# Substitutions in a nanobody modelled against the TIGD6 HTH CENPB-type domain

The target was the HTH CENPB-type domain of human Tigger transposable element-derived protein 6 (TIGD6).

Target sequence: QRKRMRSALYDDIDKAVFAWFQEIHAKNILVTGSVIRKKALNLANMLGYDNFQASVGWLNRFRDRHGIALKA

Starting nanobody, numbered sequentially along the chain: AVQLQASGGGFVQPGGSLRLSCAASGFTDSILLMGWFRQAPGKEREFVSYITRRVGYTYYEDSVKGRFTISRDNSKNTVYLQMNSLRAEDTATYYCAAQTIGFPDFSNLDSLYWGQGTQVTVSS

Modelled complex:
């Protein structure tokens, strides 16, 4: 079952990054996709998820999962 | 909110062992990791070790590697710190801390939940 830890394993990263995003957004601080990806990578490193990449694809799916609009 | 209760401190001679416990209560499902910091008189609080709730990943400050072992019992929402081969320089107040999903920045000490300290004194 070790190789089946895909989306379920990274659920805590997803929830934590979204909680962080909501806090920043409530303060009217704008963050870019690259900042979101960096936050996710820092959390993954701390939690020991060596294979988490925080790719552009992950970022797009993260935004879709949480209803985050792409605005400039 | 999360509440943390640390216990197990005491007086021990150099080379001895102690086992600290930290029990979490409240919204424990939100916990990402729990760990230990310590503070000697006149010094800043320093990181010791943490363990992650979900996968059990452990991390240790270099000075305690090989001597201290952190472990967990998720059914009791409790973490343990087994401290072996204790030295005088391990003397400190030991604090349990938790990082939650809502405050996901372990490097920001103000964002952690803290237990009360438990004293560890290593002296001949």
């Amino acid at each position: 079952q070790r190789k089946r830890m895909r989306s379920a394993l990274y659920d805590d990263i997803d929830k934590a990054v979204f909680a962080w995003f909501q806090e920043i957004h409530a303060k009217n601080i704008l963050v870019t996709g690259s900042v979101i990806r960096k936050k996710a990578l820092n959390l993954a490193n701390m939690l020991g998820y060596d294979n988490f990449q925080a790719s552009v694809g992950w970022l797009n799916r993260f935004r879709d999962r949480h209803g985050i609009a792409l605005k400039a | 909110a999360v509440q943390l209760q640390a216990s197990g401190g005491g007086f021990v001679q150099p080379g001895g062992s102690l086992r600290l416990s930290c029990a979490a209560s409240g919204f424990t499902d939100s916990i990402l990791l729990m760990g230990w910091f310590r503070q000697a008189p006149g010094k800043e609080r320093e990181f010791v070790s943490y363990i992650t709730r979900r996968v059990g990943y452990t991390y240790y400050e270099d000075s305690v590697k090989g001597r201290f072992t952190i472990s967990r019992d998720n059914s009791k929402n409790t973490v343990y710190l087994q401290m072996n081969s204790l030295r005088a320089e391990d003397t400190a107040t030991y604090y349990c801390a938790a990082q939650t999903i809502g405050f996901p920045d372990f490097s920001n000490l103000d964002s952690l939940y803290w237990g009360q300290g438990t004293q560890v004194t290593v002296s001949s």

All structures and outcomes described here were predicted by computation, and none was measured.

## Trial 1: T52I and P104L

Combining T52I in the binder's CDR2 with P104L in CDR3 was predicted to be deleterious relative to the starting design, which remained the baseline. Originally, T52 lay against target L47, while P104 touched target A16, W20 and L43 and made a backbone hydrogen bond to K39. The variant could not be placed reliably, so the effect of either larger side chain was unclear.

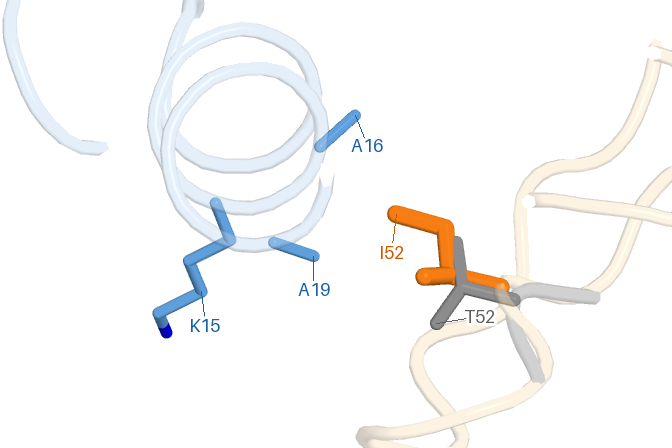
T52I near target K15, A16 and A19, with the old binder overlaid on the new pose, the old side chain gray, the new one orange and target residues blue. In every panel, a dashed line is a polar contact in that particular model; the text follows the consensus of the predictions, so the two can differ.

## Trial 2: R54S and I101L

With R54S in CDR2 and I101L in CDR3, computed binding went down, and the pair was dropped. Binder R54 had formed a salt bridge with target D12, packed against L9 and hydrogen-bonded to the backbone of A8 and L9. Binder I101 had rested on target K15. Serine lacks arginine's charge and reach, a plausible cost, although no dependable pose was available to support this.

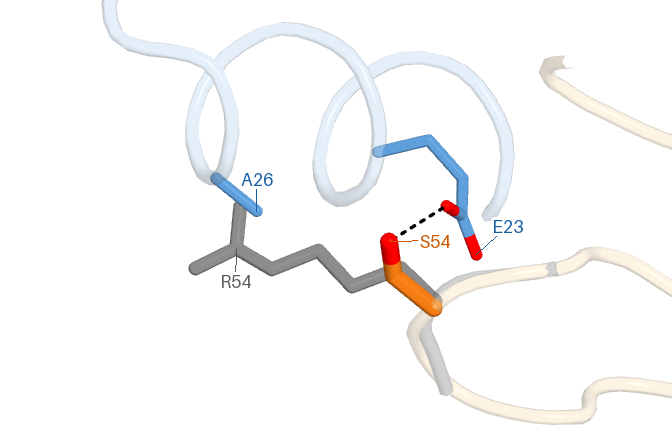
R54S with target E23 and A26, the old binder overlaid on the new pose.

## Trial 3: L32Y and I101Y

L32Y in CDR1 together with I101Y was predicted to be neutral, leaving the baseline unchanged. The original aliphatic side chains had contacted target D12 and K15, respectively. The binder's position with two bulky tyrosines was uncertain, and contacts could not explain why it fared no worse.

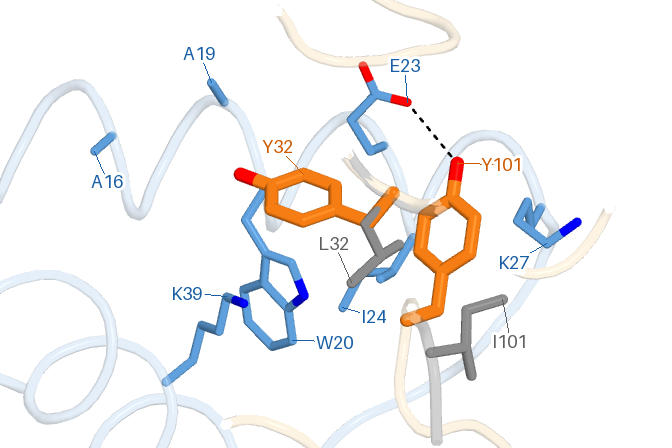
L32Y and I101Y with target residues including W20, E23 and K39, the old binder overlaid on the new pose.

## Trial 4: Q99L and P104V

The CDR3 substitutions Q99L and P104V left predicted affinity about level and were not kept. Binder L99 packed against target M46, which glutamine had only grazed. V104 retained the contact with target W20 and the backbone hydrogen bond to K39, but exchanged A16 and L43 for E23. Binder R54 added a backbone hydrogen bond to target Q1. Gains and losses may have offset each other.

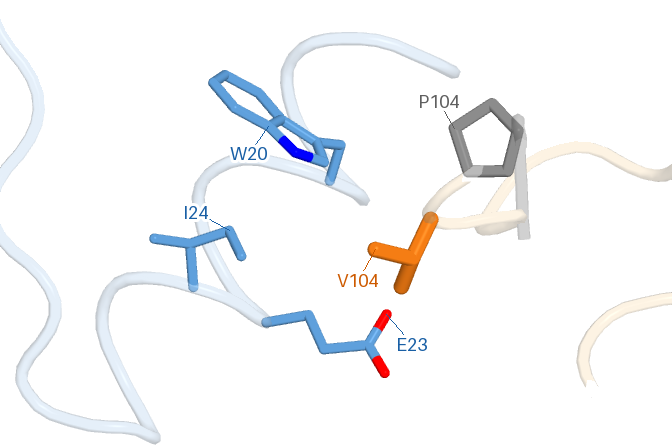
P104V with target W20, E23 and I24, the old binder overlaid on the new pose.

## Trial 5: L33T and G102N

Predicted affinity fell with L33T in CDR1 and G102N in CDR3, so the baseline stood. Binder L33 had leaned on target M46, whereas G102 had only brushed target A19 and E23. Threonine offers methionine less nonpolar surface, and replacing glycine can restrict a loop, but without a reliable pose both explanations remained tentative.

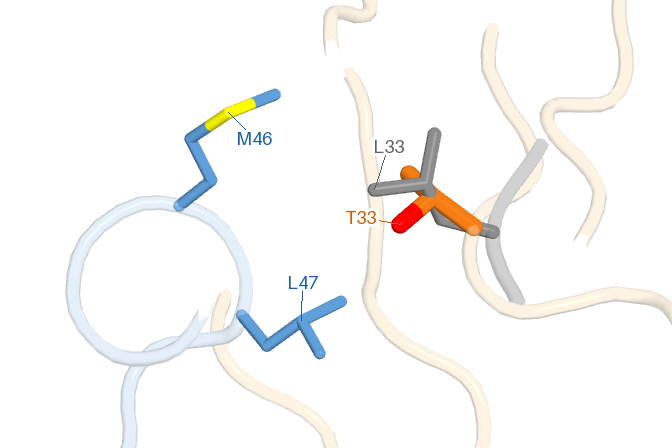
L33T with target M46 and L47.

## Trial 6: Q99L and I101L

Pairing Q99L with I101L was predicted to be harmful, and neither was retained. In the baseline, Q99 scarcely reached target M46 and I101 lay against target K15. The new complex was too uncertain to interpret. Since Q99L had been tolerated beside P104V, the accompanying substitution appeared to matter.

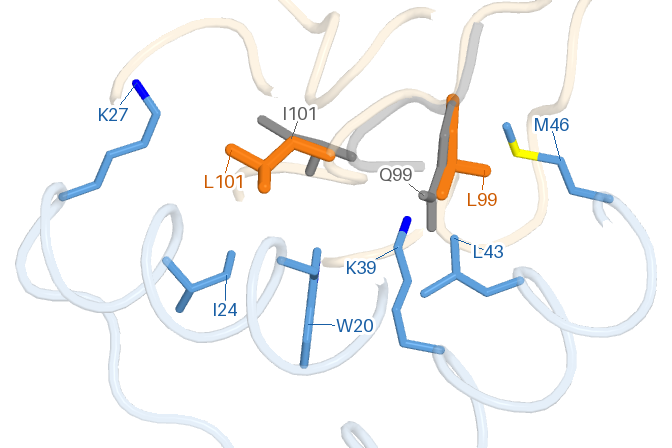
I101L and Q99L with target residues including W20, L43 and M46, the old binder overlaid on the new pose.

## Trial 7: T52S and P104V

With T52S and P104V, computed binding went up, and this design became the baseline. Binder S52 kept threonine's packing against target L47 and added a hydrogen bond to its backbone. V104 lay against target L43 and M46, giving up proline's contacts with A16, W20 and K39, while binder L33 lost target M46. Removing threonine's methyl group may have let the hydroxyl approach the target backbone, although neither substitution was tested alone.

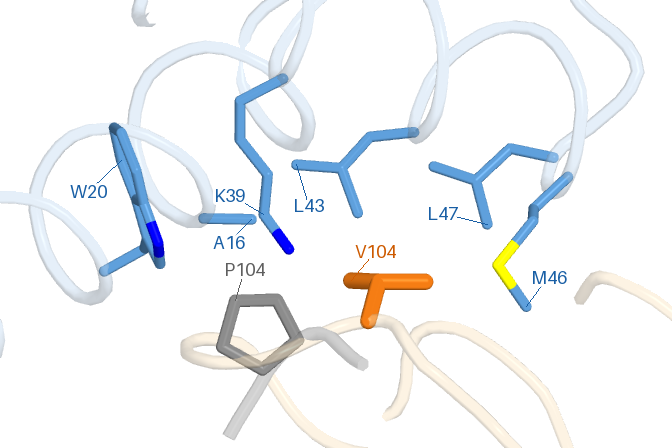
P104V with target A16, W20, K39, L43, M46 and L47.

## Trial 8: Y50F and V55F

The CDR2 pair Y50F and V55F was predicted to be strongly deleterious and was discarded. Binder Y50 had hydrogen-bonded to the backbone of target M46, and V55 had touched target Y49. Phenylalanine removes the bonding hydroxyl at position 50 and adds bulk at 55. Either could have been responsible, as the variant had no well-defined placement.

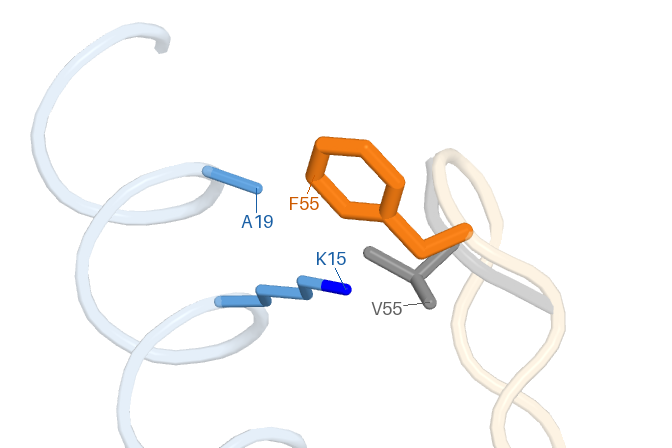
V55F with target K15 and A19, the old binder overlaid on the new pose.

## Trial 9: R54S and I101P

R54S with I101P lowered predicted affinity, and the baseline was kept. Position 54 exchanged a hydrogen bond to the backbone of target A8 for packing and a hydrogen bond with Y49. P101 preserved the contacts with target K15 and A16. Binder V55, V104 and F106 gained packing against target G48, K39 and M46, respectively. These additions did not explain the decline, which may have reflected lost positive charge or a stiffer CDR3.

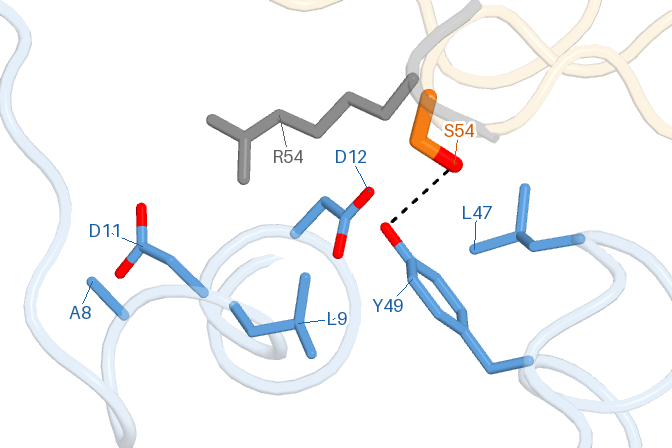
R54S with target A8, L9, D11, D12, L47 and Y49.

## Trial 10: Y57R and Q99L

Y57R in CDR2 with Q99L was predicted to be beneficial, and both joined T52S and P104V in the baseline. R57 maintained tyrosine's packing against target L47 and G48 while adding a salt bridge with D50 and a hydrogen bond to the N45 backbone. Binder L32, V55 and F106 also picked up target L47, G48 and M46, respectively. Arginine's long, charged side chain seemed to suit this site, but L99 could have acted indirectly, even though position 99 had no persistent contact before or after.

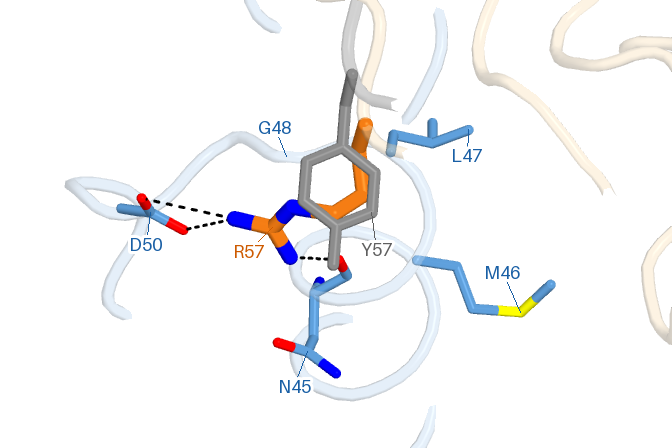
Y57R with target N45, M46, L47, G48 and D50.

## Trial 11: T28I and I101L

T28I in CDR1 with I101L was predicted to be harmless but was not adopted. Neither side chain at position 28 engaged the target consistently. Position 101 shifted from target K15 to D12 and A16, and binder L33, F103 and V104 gained contacts with target M46, E23 and L43, respectively. The extra packing brought no evident advantage.

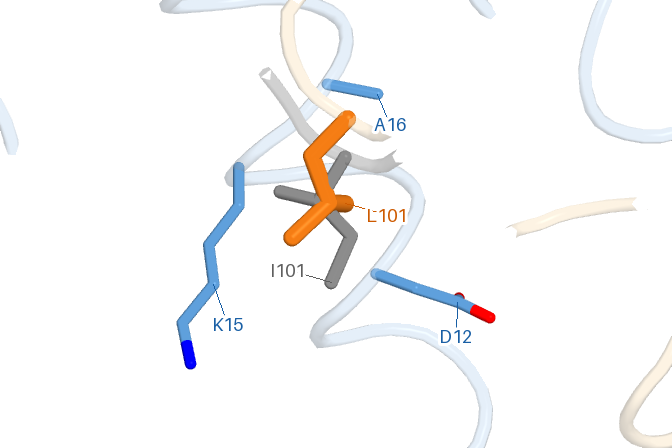
I101L with target D12, K15 and A16.

## Trial 12: I101L and F103G

Computed binding was essentially unchanged by I101L and F103G in CDR3, and the baseline stayed in place. L101 kept target K15 and added A16, while position 103 lacked a stable contact in either form. Binder L33 gained target M46, but binder L32 and F106 lost target L47 and M46, respectively. The F103 ring appeared dispensable in this background.

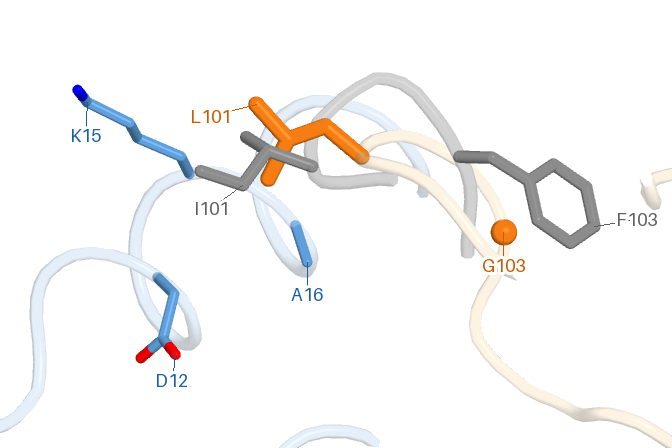
I101L and F103G with target D12, K15 and A16.

## Trial 13: R57Y and V104P

The reversions R57Y and V104P raised predicted affinity greatly, giving a new baseline that retained T52S and Q99L. Y57 still lay against target L47 and G48, without arginine's bonds to N45 and D50. In the preceding baseline, V104 had touched target A16 and W20 and made a backbone hydrogen bond to K39. P104 kept all of these except W20.

The loss of contacts did not account for the gain. Proline restricts the backbone and may have held CDR3 in a favorable shape, but its contribution could not be separated from that of tyrosine.

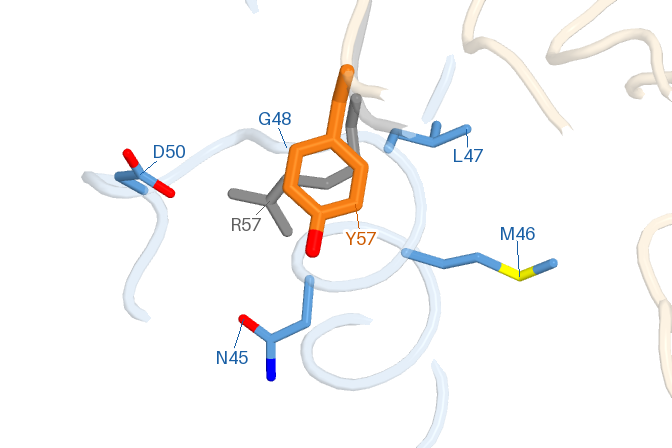
R57Y with target N45, M46, L47, G48 and D50.

## Trial 14: R54Q and V55F

With R54Q and V55F, computed binding went down sharply, and the pair was rejected. The binder adopted a different pose, losing the R54 interactions with target L9 and D12 and the V55 contact with target Y49. Both new residues made backbone hydrogen bonds to target E23, and F55 lay against target Q22, E23 and A26. Neutral glutamine cannot form the salt bridge, which may have helped anchor the original pose, though the larger ring at 55 could also have displaced it.

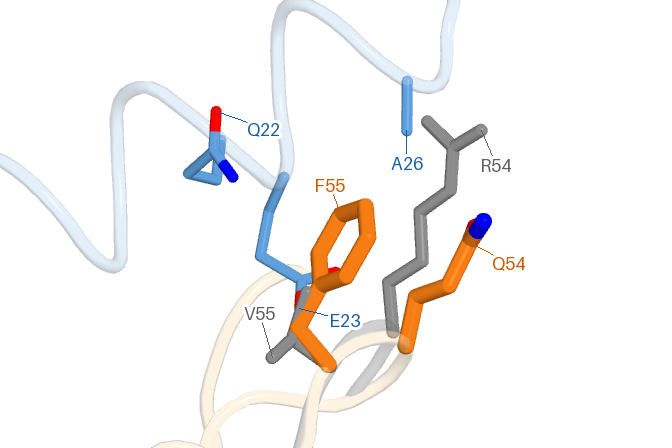
R54Q and V55F with target Q22, E23 and A26, the old binder overlaid on the new pose.

## Trial 15: L33V and Y57T

L33V with Y57T was predicted to be deleterious and was not carried forward. Both positions lost target L47, leaving V33 on target M46 and T57 on target G48. Binder Y50 also lost its hydrogen bond to the target M46 backbone. A new hydrogen bond from binder R54 to target Y49 and packing of binder L99 against target M46 did not compensate. The shorter side chains probably covered this nonpolar patch less well.

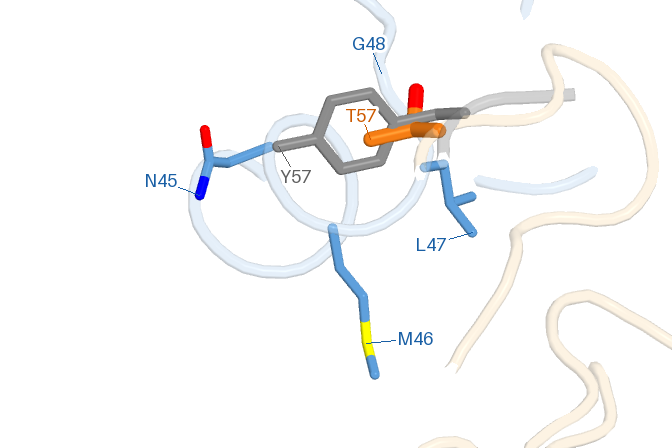
Y57T with target N45, M46, L47 and G48.

## Trial 16: I101L and S107D

Predicted affinity fell when I101L was combined with S107D in CDR3, so the baseline held. L101 kept target D12 and A16 but lost K15, and binder L33 and R54 no longer packed against target L47 and L9, respectively. Position 107 had no lasting contact as serine or aspartate. Altered branching at 101 or an indirect effect of the negative charge may have loosened the fit.

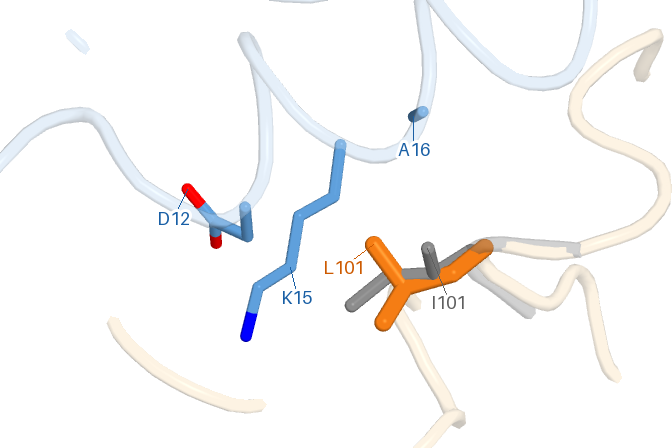
I101L with target D12, K15 and A16.

## Trial 17: P104G and S111A

The CDR3 pair P104G and S111A was predicted to be very harmful and was set aside. G104 retained the backbone hydrogen bond to target K39 but lost A16, while position 111 made no consistent contact in either design. Binder L32 and I101 both lost target D12, and L32 also lost target L47. In exchange, binder L99 reached target M46, and F103 gained packing against target W20 and a backbone hydrogen bond to E23. This rearrangement was consistent with glycine making the loop more flexible, although an effect of S111A was not excluded.

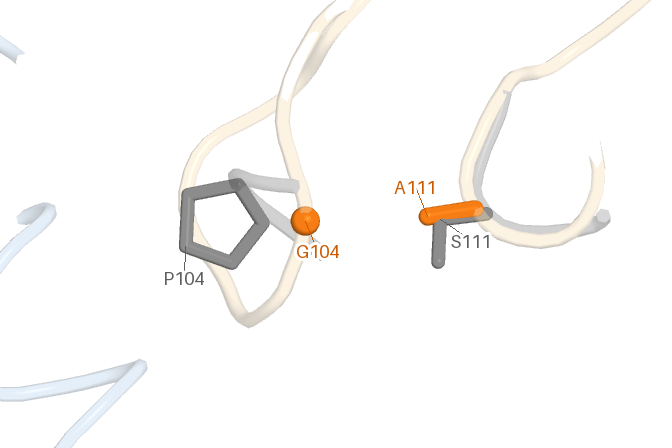
P104G and S111A, the old binder overlaid on the new pose, with no target residue near enough to draw.

## Trial 18: Y50V and R54Y

Y50V with R54Y produced a large drop in computed binding, and the baseline was retained. Binder Y50 and R54 had packed against target M46 and L9, respectively, and hydrogen-bonded to their backbones, with R54 also forming the salt bridge to target D12. No trustworthy pose emerged, but removing both the hydroxyl at 50 and the charge at 54 plausibly undermined these polar anchors.

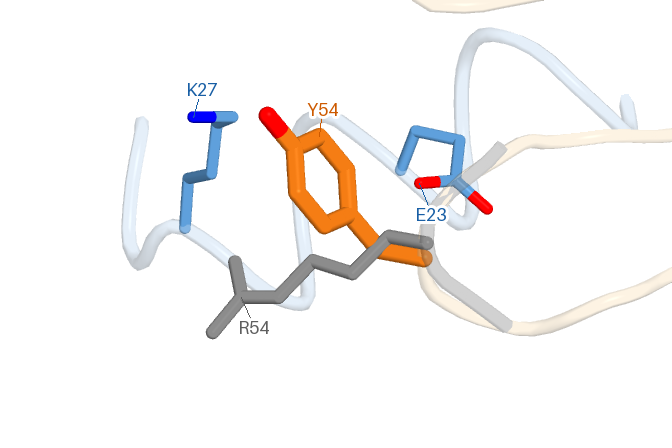
R54Y with target E23 and K27, the old binder overlaid on the new pose.

## Trial 19: R54F and F106Y

R54F with the CDR3 substitution F106Y was predicted to be severely deleterious, and neither was kept. Phenylalanine cannot reproduce arginine's polar bonds to target L9 and D12, while tyrosine adds a hydroxyl to a ring that had rested on nonpolar target M46. The pose was unresolved, so the cost could not be assigned to either position.

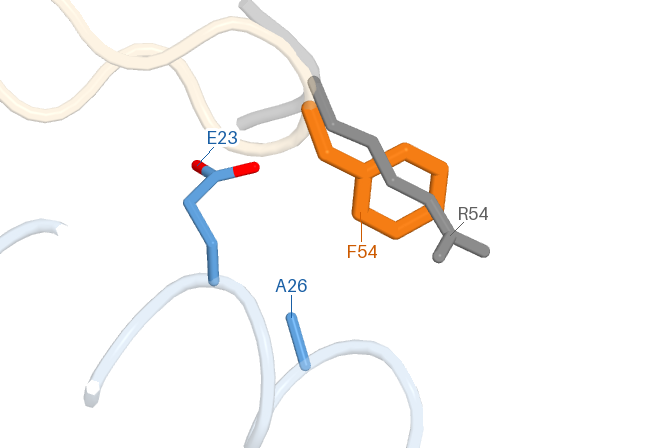
R54F with target E23 and A26, the old binder overlaid on the new pose.

## Final design and target preferences

The best design was that of trial 13, which differed from the start only by T52S and Q99L. Its predicted binding was far better, and its interface was modelled with confidence.

Final sequence: AVQLQASGGGFVQPGGSLRLSCAASGFTDSILLMGWFRQAPGKEREFVSYISRRVGYTYYEDSVKGRFTISRDNSKNTVYLQMNSLRAEDTATYYCAALTIGFPDFSNLDSLYWGQGTQVTVSS

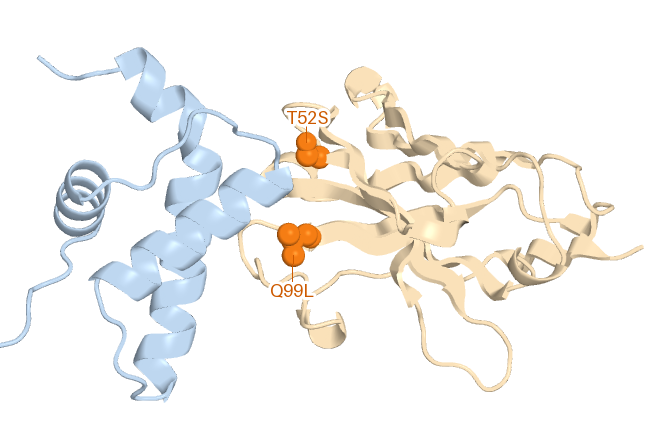
The final complex, with the target pale blue, the binder pale orange and the T52S and Q99L side chains as orange spheres.

The predictions favored nonpolar coverage of target M46 and L47 and the adjoining G48 and Y49, supplied by binder L32, L33, Y50, V55, Y57 and F106. Within this patch they favored hydroxyls able to reach the target backbone, from binder Y50 to target M46 and from binder S52 to target L47. Leucine at binder position 99 accompanied the improvement but made no steady contact in the final complex, leaving its role uncertain.

Around target L9 and D12, the predictions favored a long, positively charged arginine at binder position 54. Every design replacing it fared worse, though each carried a second substitution. In CDR3 they favored aliphatic I101 against target D12, K15 and A16, with leucine at best neutral in the pairs tested, and rigid P104 beside target A16 and K39, with valine workable in some backgrounds.

Subject to the same caution about paired substitutions, the predictions favored avoiding shorter side chains at binder positions 33 and 57, phenylalanine at 55, glycine or leucine at 104, and loss of the Y50 hydroxyl or the R54 charge.